# Reading a nanobody interface, swap by swap

The target is a bacterial DUF1488 domain-containing protein.

Target sequence: MTTRGFHRTLRGYHDGYRFVLTITSSDHDVFSYTAAVDGTEVELRPEGLIRSKSDAMQLGMAAVERHVAGLASRR

Starting nanobody, numbered sequentially rather than by an antibody scheme: EVQLVESGGGLVQAGESLRLSCAASGSISSFSYLGWYRQPPGKQREGVAAIFADVYFDYAESVKGRFAISKANAKNTVYLQMNSLRPEDTAVYYCKVIHRGVAYWGQGTQVTVSS

Predicted structure:
Amino acid sequence: MTTRGFHRTLRGYHDGYRFVLTITSSDHDVFSYTAAVDGTEVELRPEGLIRSKSDAMQLGMAAVERHVAGLASRR
Amino acid sequence: EVQLVESGGGLVQAGESLRLSCAASGSISSFSYLGWYRQPPGKQREGVAAIFADVYFDYAESVKGRFAISKANAKNTVYLQMNSLRPEDTAVYYCKVIHRGVAYWGQGTQVTVSS
Repeated sequence: MTTRGFHRTLRGYHDGYRFVLTITSSDHDVFSYTAAVDGTEVELRPEGLIRSKSDAMQLGMAAVERHVAGLASRR
Repeated sequence: EVQLVESGGGLVQAGESLRLSCAASGSISSFSYLGWYRQPPGKQREGVAAIFADVYFDYAESVKGRFAISKANAKNTVYLQMNSLRPEDTAVYYCKVIHRGVAYWGQGTQVTVSS
């Protein structure tokens, strides 16, 4: 029985806002992500199956950018 | 709208090096993703190297130790240093960025490695 999975958390700043992006997979074939900006969970866009770490990270950062863009327009 | 222009491709012999450049029309310090893809003849486009938010560098297994992605924010340019080139590295190389959640691609630059 194999229970290994992938788990990676990226932390940084985008346009002065702190983000946390978490990428997970129960195996190497299907990936998920979650993201937060300044502690607020970011709305995720519905997607099909995510088949690579790079795709999950790209989608996650796109979600962070969309969220931050909404905050910046409110300043 | 971000425009990307790749340059630095060409014909080289196996074992030689090339440096690709990707000049962007916007400030790359604000981009969450900077990366290079390639499309070998008759194959699907594949990821080669990437920088995520200045904190994470990722490489395809086939290029680790030989290729290095970097950037110069002051020049709005992303680079791919390609060392120890092999014939299987022959491809059109594309720059990709993500800005405000939107992906942008360059038109590509041809790299041909002869044996």

Every structure and effect on binding here is a prediction model's presumably reasonable guess, not a measurement.

## Variant 1

In the binder's CDR3, I98 rests against target Q58. What does I98L do?

Prediction: Predicted binding is much stronger, and the swap is kept. L98 touches target M61 and A62 as well as Q58, although binder A53 leaves M61. Leucine branches farther from the backbone than isoleucine, which probably fits this helix surface better.

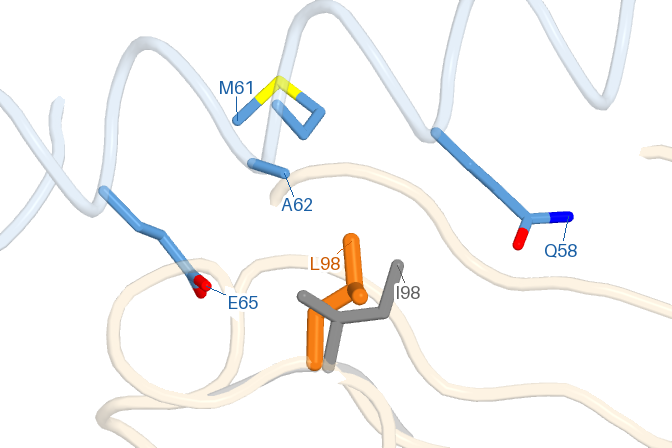
I98L, with the old side chain gray, the new one orange, and target Q58, M61, A62 and E65 blue. Each close-up shows one of several predicted models, with close polar atoms joined by dashes; a bond that most other predictions lack is treated as absent in the text.

## Variant 2

Binder D58 in CDR2 forms a salt bridge with target K53, while V102 in CDR3 has no stable contact. How does D58E/V102E fare?

Prediction: It ranks higher, and both swaps carry forward. The longer E58 pairs with target R8 and K53 and lies against M57, while E102 only grazes target R45 and E65. Extra reach toward positive charges may help, but neither swap is tested alone.

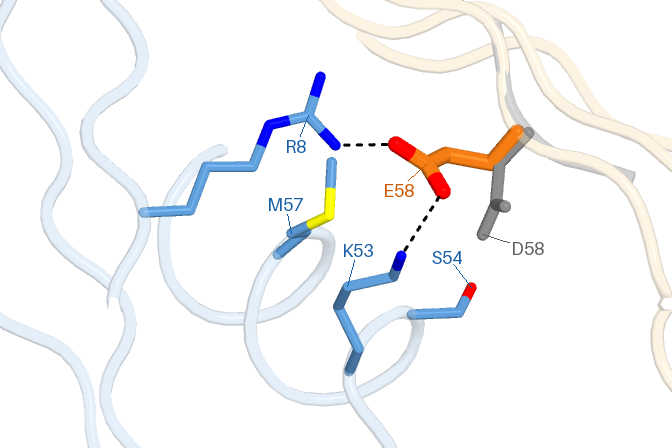
D58E beside target R8, K53, S54 and M57.

## Variant 3

Binder Y56 in CDR2 touches target L10 and hydrogen-bonds to the R11 backbone. K96 in CDR3 hydrogen-bonds to target Q58. What follows from Y56F/K96L?

Prediction: Predicted affinity falls sharply. F56 lies against target L10 and R11, and L96 against Q58, but neither side chain can hydrogen-bond. Losing the tyrosine's link to the target strand is a plausible cost, though the two effects cannot be separated here.

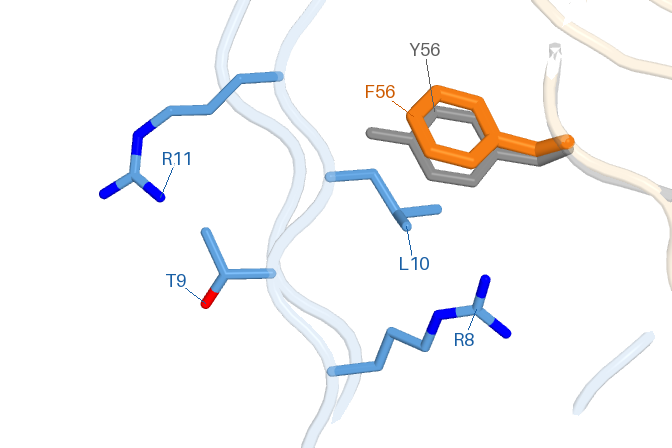
Y56F beside target R8, T9, L10 and R11.

## Variant 4

F52 in the binder's CDR2 contacts target M57 and Q58, while Y56 meets target L10 and the R11 backbone. What about F52I/Y56F?

Prediction: This variant ranks lower than the best design so far. I52 settles against target L10, M57 and M61, and F56 again lacks the bond to R11. Two setbacks sharing Y56F cast suspicion on the missing hydroxyl without proving its role.

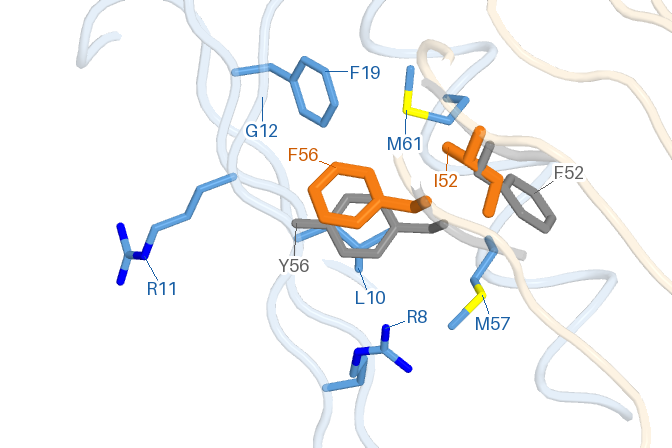
F52I/Y56F among target L10, R11, M57 and M61.

## Variant 5

Binder F52 still sits on target M57 and Q58, and Y56 on target L10 and the R11 backbone. Where does F52Y/Y56E rank?

Prediction: It ranks about the same and is not adopted. Y52 touches only target M57. E56 keeps target L10 and takes over the R8 salt bridge from binder E58, so a different polar contact may offset the lost hydrogen bond.

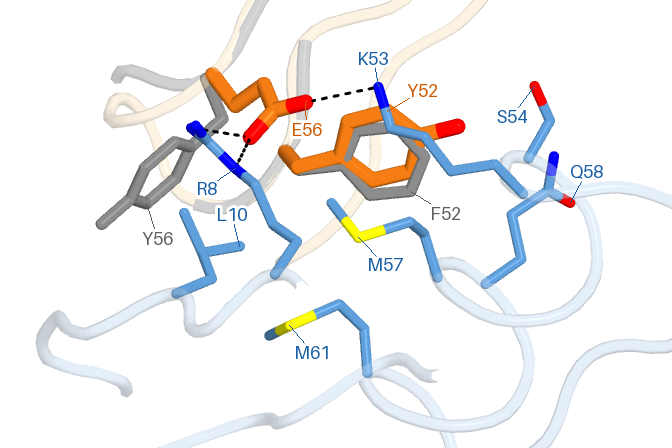
F52Y/Y56E with target R8, L10, M57 and Q58.

## Variant 6

Binder L98 now lies against target Q58 and A62. What happens with L98H?

Prediction: The swap is expected to reduce affinity. H98 touches and hydrogen-bonds to target Q58 but gives up A62. A polar ring seems a poor substitute for leucine's nonpolar fit, even with an added bond.

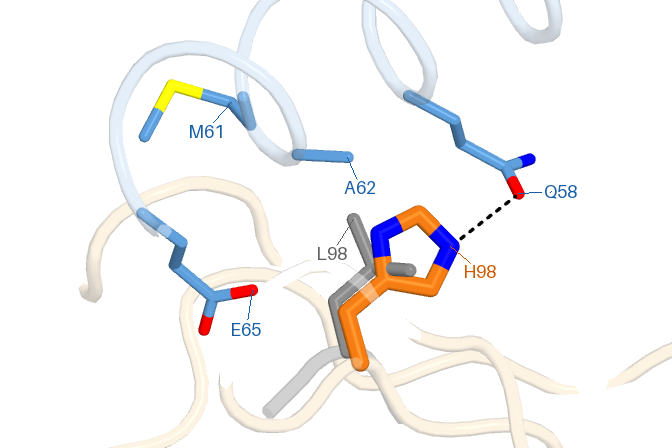
L98H facing target Q58, M61, A62 and E65.

## Variant 7

Y33 in the binder's CDR1 touches and hydrogen-bonds to target Q58, and L98 contacts target Q58 and A62. How does Y33F/L98Y compare?

Prediction: It ranks far worse. Both residues keep their packing partners, but the Y33 hydrogen bond disappears, as do backbone bonds from binder S32 and H99 to target E65. The bulky Y98 may displace nearby loops, though the hydroxyl lost at 33 could also matter.

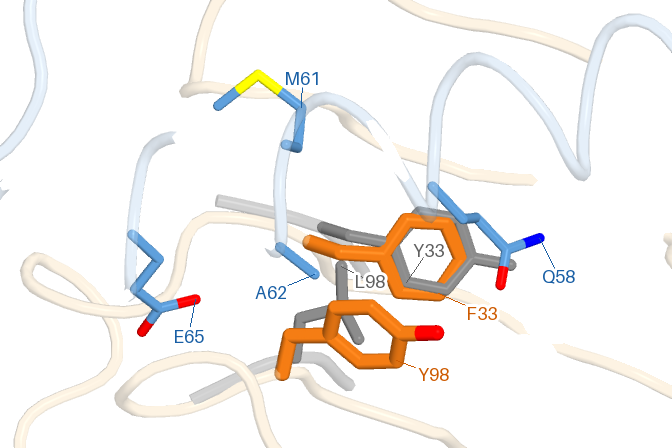
Y33F/L98Y near target Q58, M61, A62 and E65.

## Variant 8

What if L98R puts a long, charged side chain where the binder's leucine meets target Q58 and A62?

Prediction: Predicted binding is weaker. Like histidine, R98 hydrogen-bonds to target Q58 and loses A62. Binder S32 and H99 also lose their backbone bonds to target E65. This site appears to prefer a medium-sized nonpolar residue.

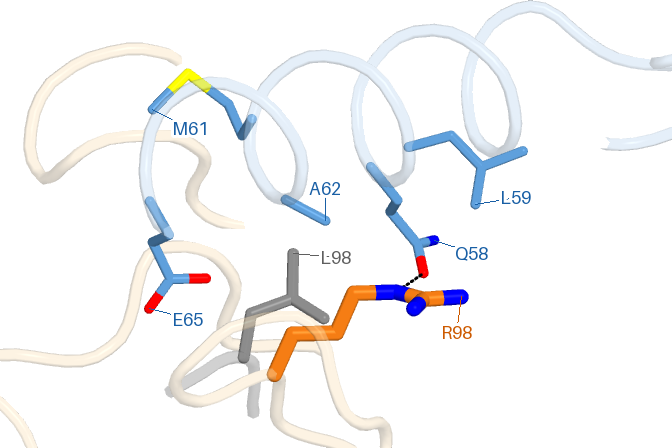
L98R alongside target Q58, M61, A62 and E65.

## Variant 9

In the binder's CDR3, H99 makes a backbone hydrogen bond to target E65, and E102 skims target R45 and E65. What does H99R/E102T do?

Prediction: Predicted affinity falls. R99 only brushes target E65, and T102 has no lasting contact. Removing a negative charge near target R45 may be the cost, but this pair alone cannot show which swap is responsible.

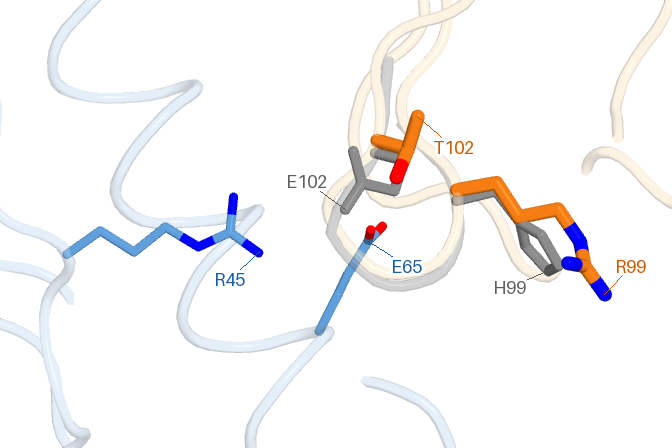
H99R/E102T with target R45 and E65.

## Variant 10

Binder F52 contacts target M57 and Q58, and binder K96 hydrogen-bonds to that same Q58. How does F52I/K96L fare?

Prediction: It ranks better and becomes the best design so far. I52 reaches target L10, M57 and M61, L96 rests on Q58, and binder Y37 gains a hydrogen bond to target D55. Better nonpolar packing may outweigh the lost salt bridge between binder E58 and target K53. Each swap previously lost ground alongside Y56F, which further implicates that change.

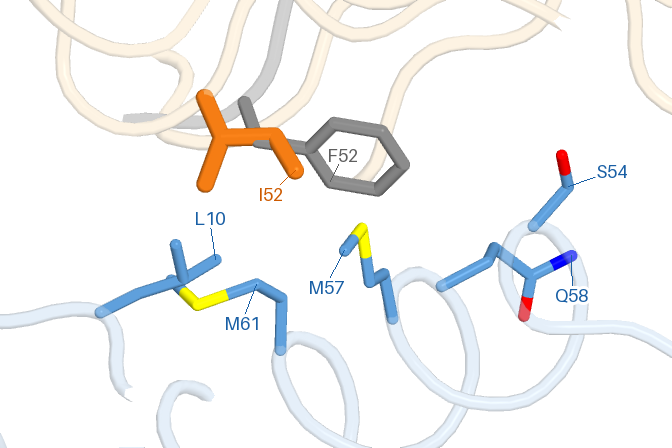
F52I among target L10, M57, Q58 and M61.

## Variant 11

The backbone of G101 in the binder's CDR3 hydrogen-bonds to target E65 and R66. What is the effect of G101K?

Prediction: The variant ranks far lower. No reliable bound arrangement emerges, so its contacts cannot be read. Glycine probably lets the loop approach the helix closely or adopt a bend that a side chain hinders.

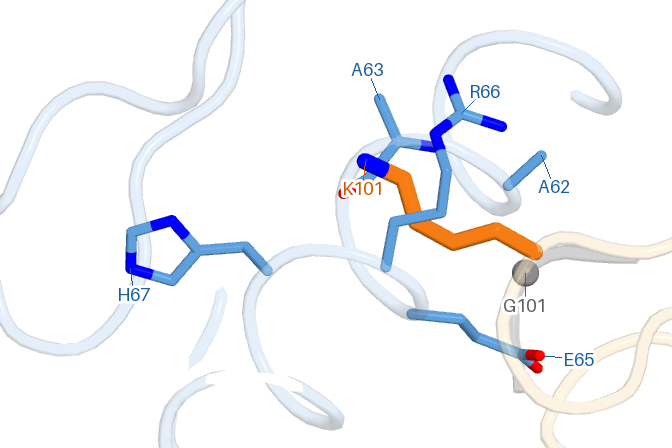
G101K overlaid on the earlier design's pose, near target A62, E65 and R66.

## Variant 12

Binder H99 retains its backbone bond to target E65. What does H99R do alone?

Prediction: It is expected to enhance affinity and is carried forward. R99 scarcely touches target E65, so its own contacts do not explain the gain. Binder L98 gains contact with E65, and binder S32 trades a hydrogen bond to E65 for one to target H14. E102T now looks the likelier problem in variant 9, although the surrounding design has changed.

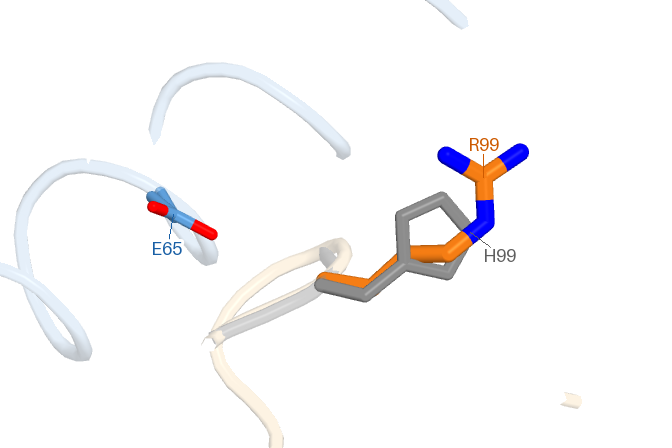
H99R next to target E65.

## Variant 13

In CDR3, binder R100 leans on target A69 and bonds through its backbone to E65. Binder G101 makes backbone bonds to target E65 and R66. What about R100F/G101R?

Prediction: Predicted binding is far weaker. F100 keeps its backbone bond but loses target A69. R101 touches target R66 and A69 and bonds to the A69 backbone, yet the glycine's original bonds are gone. This fits a need for glycine at 101, though R100F may contribute.

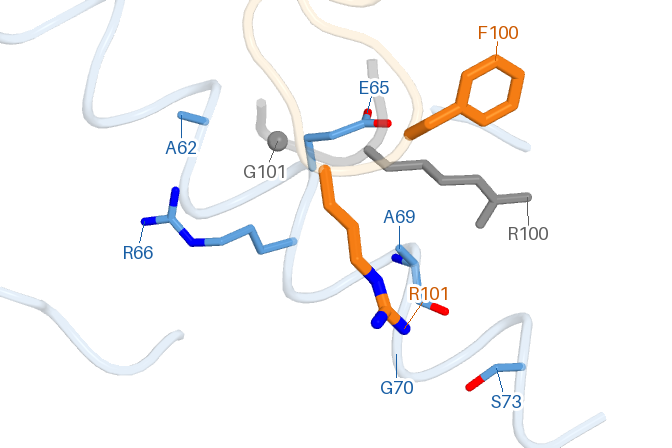
R100F/G101R beside target E65, R66 and A69.

## Variant 14

Binder Y56 meets target L10 and the R11 backbone, while E58 pairs with target R8 and touches M57. Where does Y56K/E58D rank?

Prediction: It ranks much worse, and the binder cannot be placed with confidence. Lysine might be repelled by target R8 while the shorter aspartate struggles to reach it, but there are no dependable contacts to confirm this.

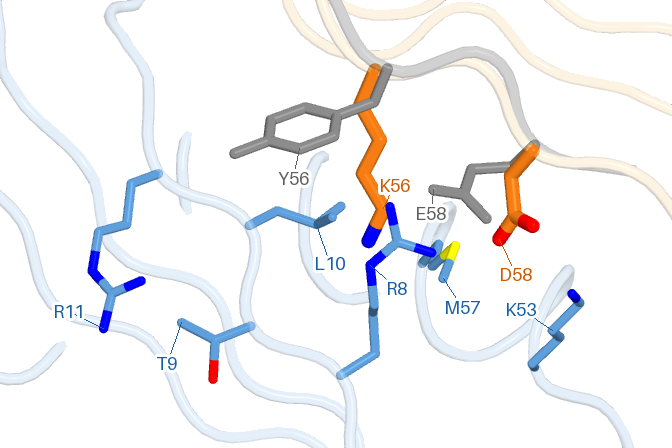
Y56K/E58D superimposed on the earlier design's pose, with target R8, L10, R11, K53 and M57.

## Variant 15

S30 in the binder's CDR1 makes only glancing contact with target H14. What does S30T change?

Prediction: Predicted affinity is essentially unchanged, and serine stays. T30 is just as marginal a partner for target H14, so the added methyl group probably finds little to touch.

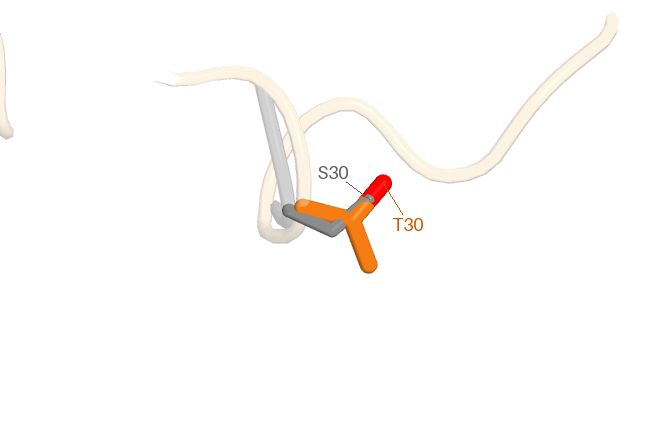
S30T, with no target residue near enough to be drawn.

## Variant 16

Binder A53 in CDR2 touches target F19, and L96 lies against target Q58. How does A53W/L96N compare?

Prediction: It ranks lower. W53 spreads over target R11, G12, Y13 and F19 and bonds to the Y13 backbone, while N96 hydrogen-bonds to target Q58. These added contacts do not explain the decline. Crowding by tryptophan or the cost of burying a polar asparagine might.

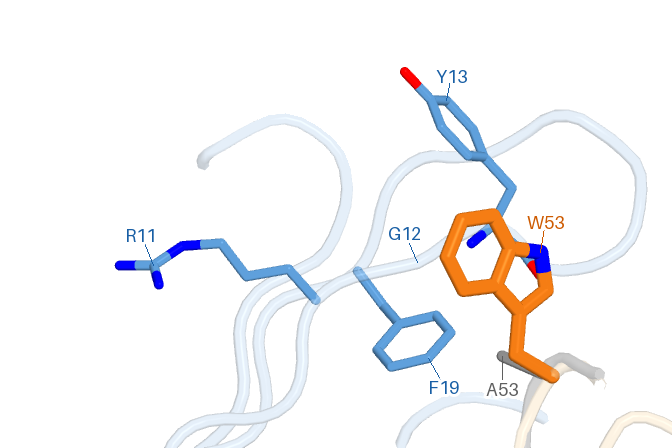
A53W against target R11, G12, Y13 and F19.

## Variant 17

Binder S30 grazes target H14, and Y33 now rests on target Q58 and M61. What follows from S30F/Y33D?

Prediction: Predicted affinity falls steeply, with no trustworthy model of the complex. Replacing an aromatic ring with a short acid beside target M61 is a likely cause, although the bulk of F30 cannot be ruled out.

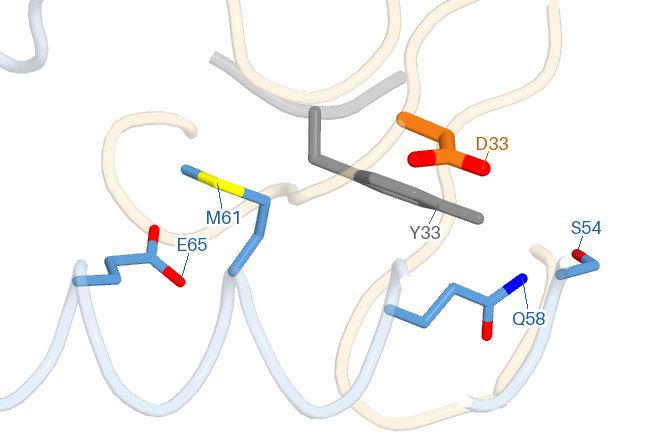
Y33D with target S54, Q58, M61 and E65.

## Variant 18

Binder I52 nestles among target L10, M57 and M61. What happens when I52F restores the starting residue?

Prediction: The reversal is expected to reduce affinity. F52 touches the same target residues, but binder Y33 loses target M61. This single swap supports isoleucine at 52, perhaps because its smaller size leaves room for Y33 to pack.

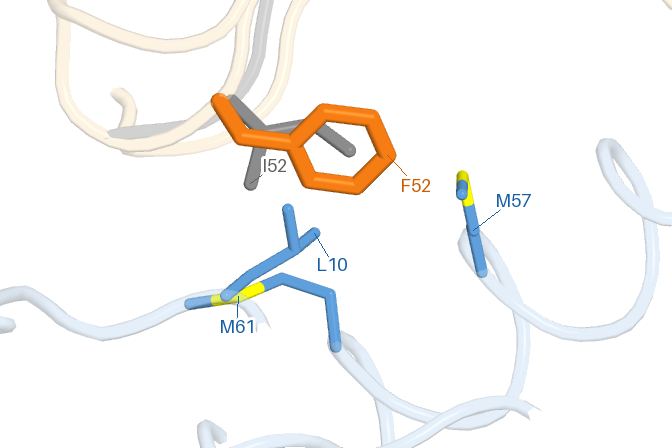
I52F beside target L10, M57 and M61.

## Variant 19

S32 in the binder's CDR1 touches and hydrogen-bonds to target H14, and Y56 contacts target L10 and bonds to the R11 backbone. How does S32Q/Y56F fare?

Prediction: It ranks far below the best design so far. Q32 still touches target H14, and F56 lies on target L10 and R11, but both hydrogen bonds vanish. Binder R100 also leaves target A69. The lost polar links probably matter, in unknown proportions.

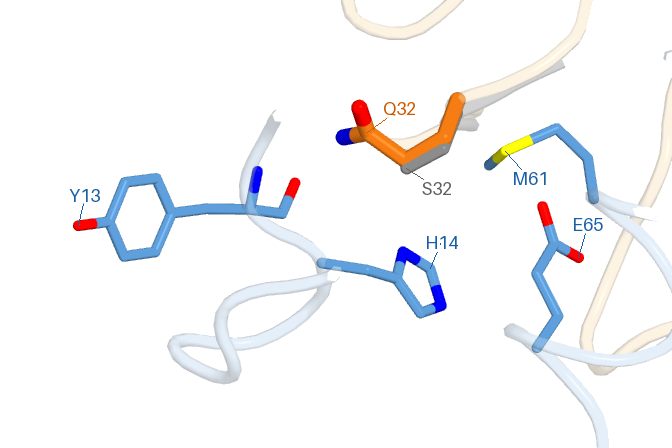
S32Q near target Y13, H14, M61 and E65.

## What this target wants from a binder

The best design overall is variant 12, which carries F52I/D58E/K96L/I98L/H99R/V102E. It ranks far higher than the start, and its interface is predicted with confidence.

Final sequence: EVQLVESGGGLVQAGESLRLSCAASGSISSFSYLGWYRQPPGKQREGVAAIIADVYFEYAESVKGRFAISKANAKNTVYLQMNSLRPEDTAVYYCLVLRRGEAYWGQGTQVTVSS

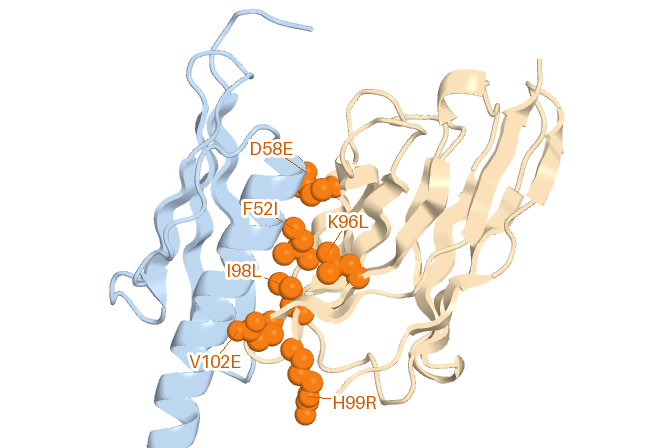
The final complex, with the target pale blue, the binder pale orange and side chains that differ from the start as orange spheres.

The predictions favor a core of medium-sized aliphatic side chains. Binder I52 sits among target L10, M57 and M61, and L98 against target M61, A62 and E65, with single swaps supporting both choices. Binder Y33 and L96 cover target Q58, though they are varied only in pairs.

Around that core, the predictions favor polar anchors: a small S32 bonding to target H14, the Y56 hydroxyl reaching the target R11 backbone, and glutamates at 58 and 102 pairing with target R8 and R45. In CDR3, the backbone of R100 and G101 holds the target helix at E65 and R66, and arginine is preferred to histidine at 99 for reasons that remain unclear.

The predictions disfavor polar or bulky residues at binder position 98, phenylalanine at 52 and long, charged replacements for G101. Every variant containing Y56F also ranks lower. Added hydrogen bonds or a larger contact surface do not by themselves raise predicted affinity, so fit appears to come first.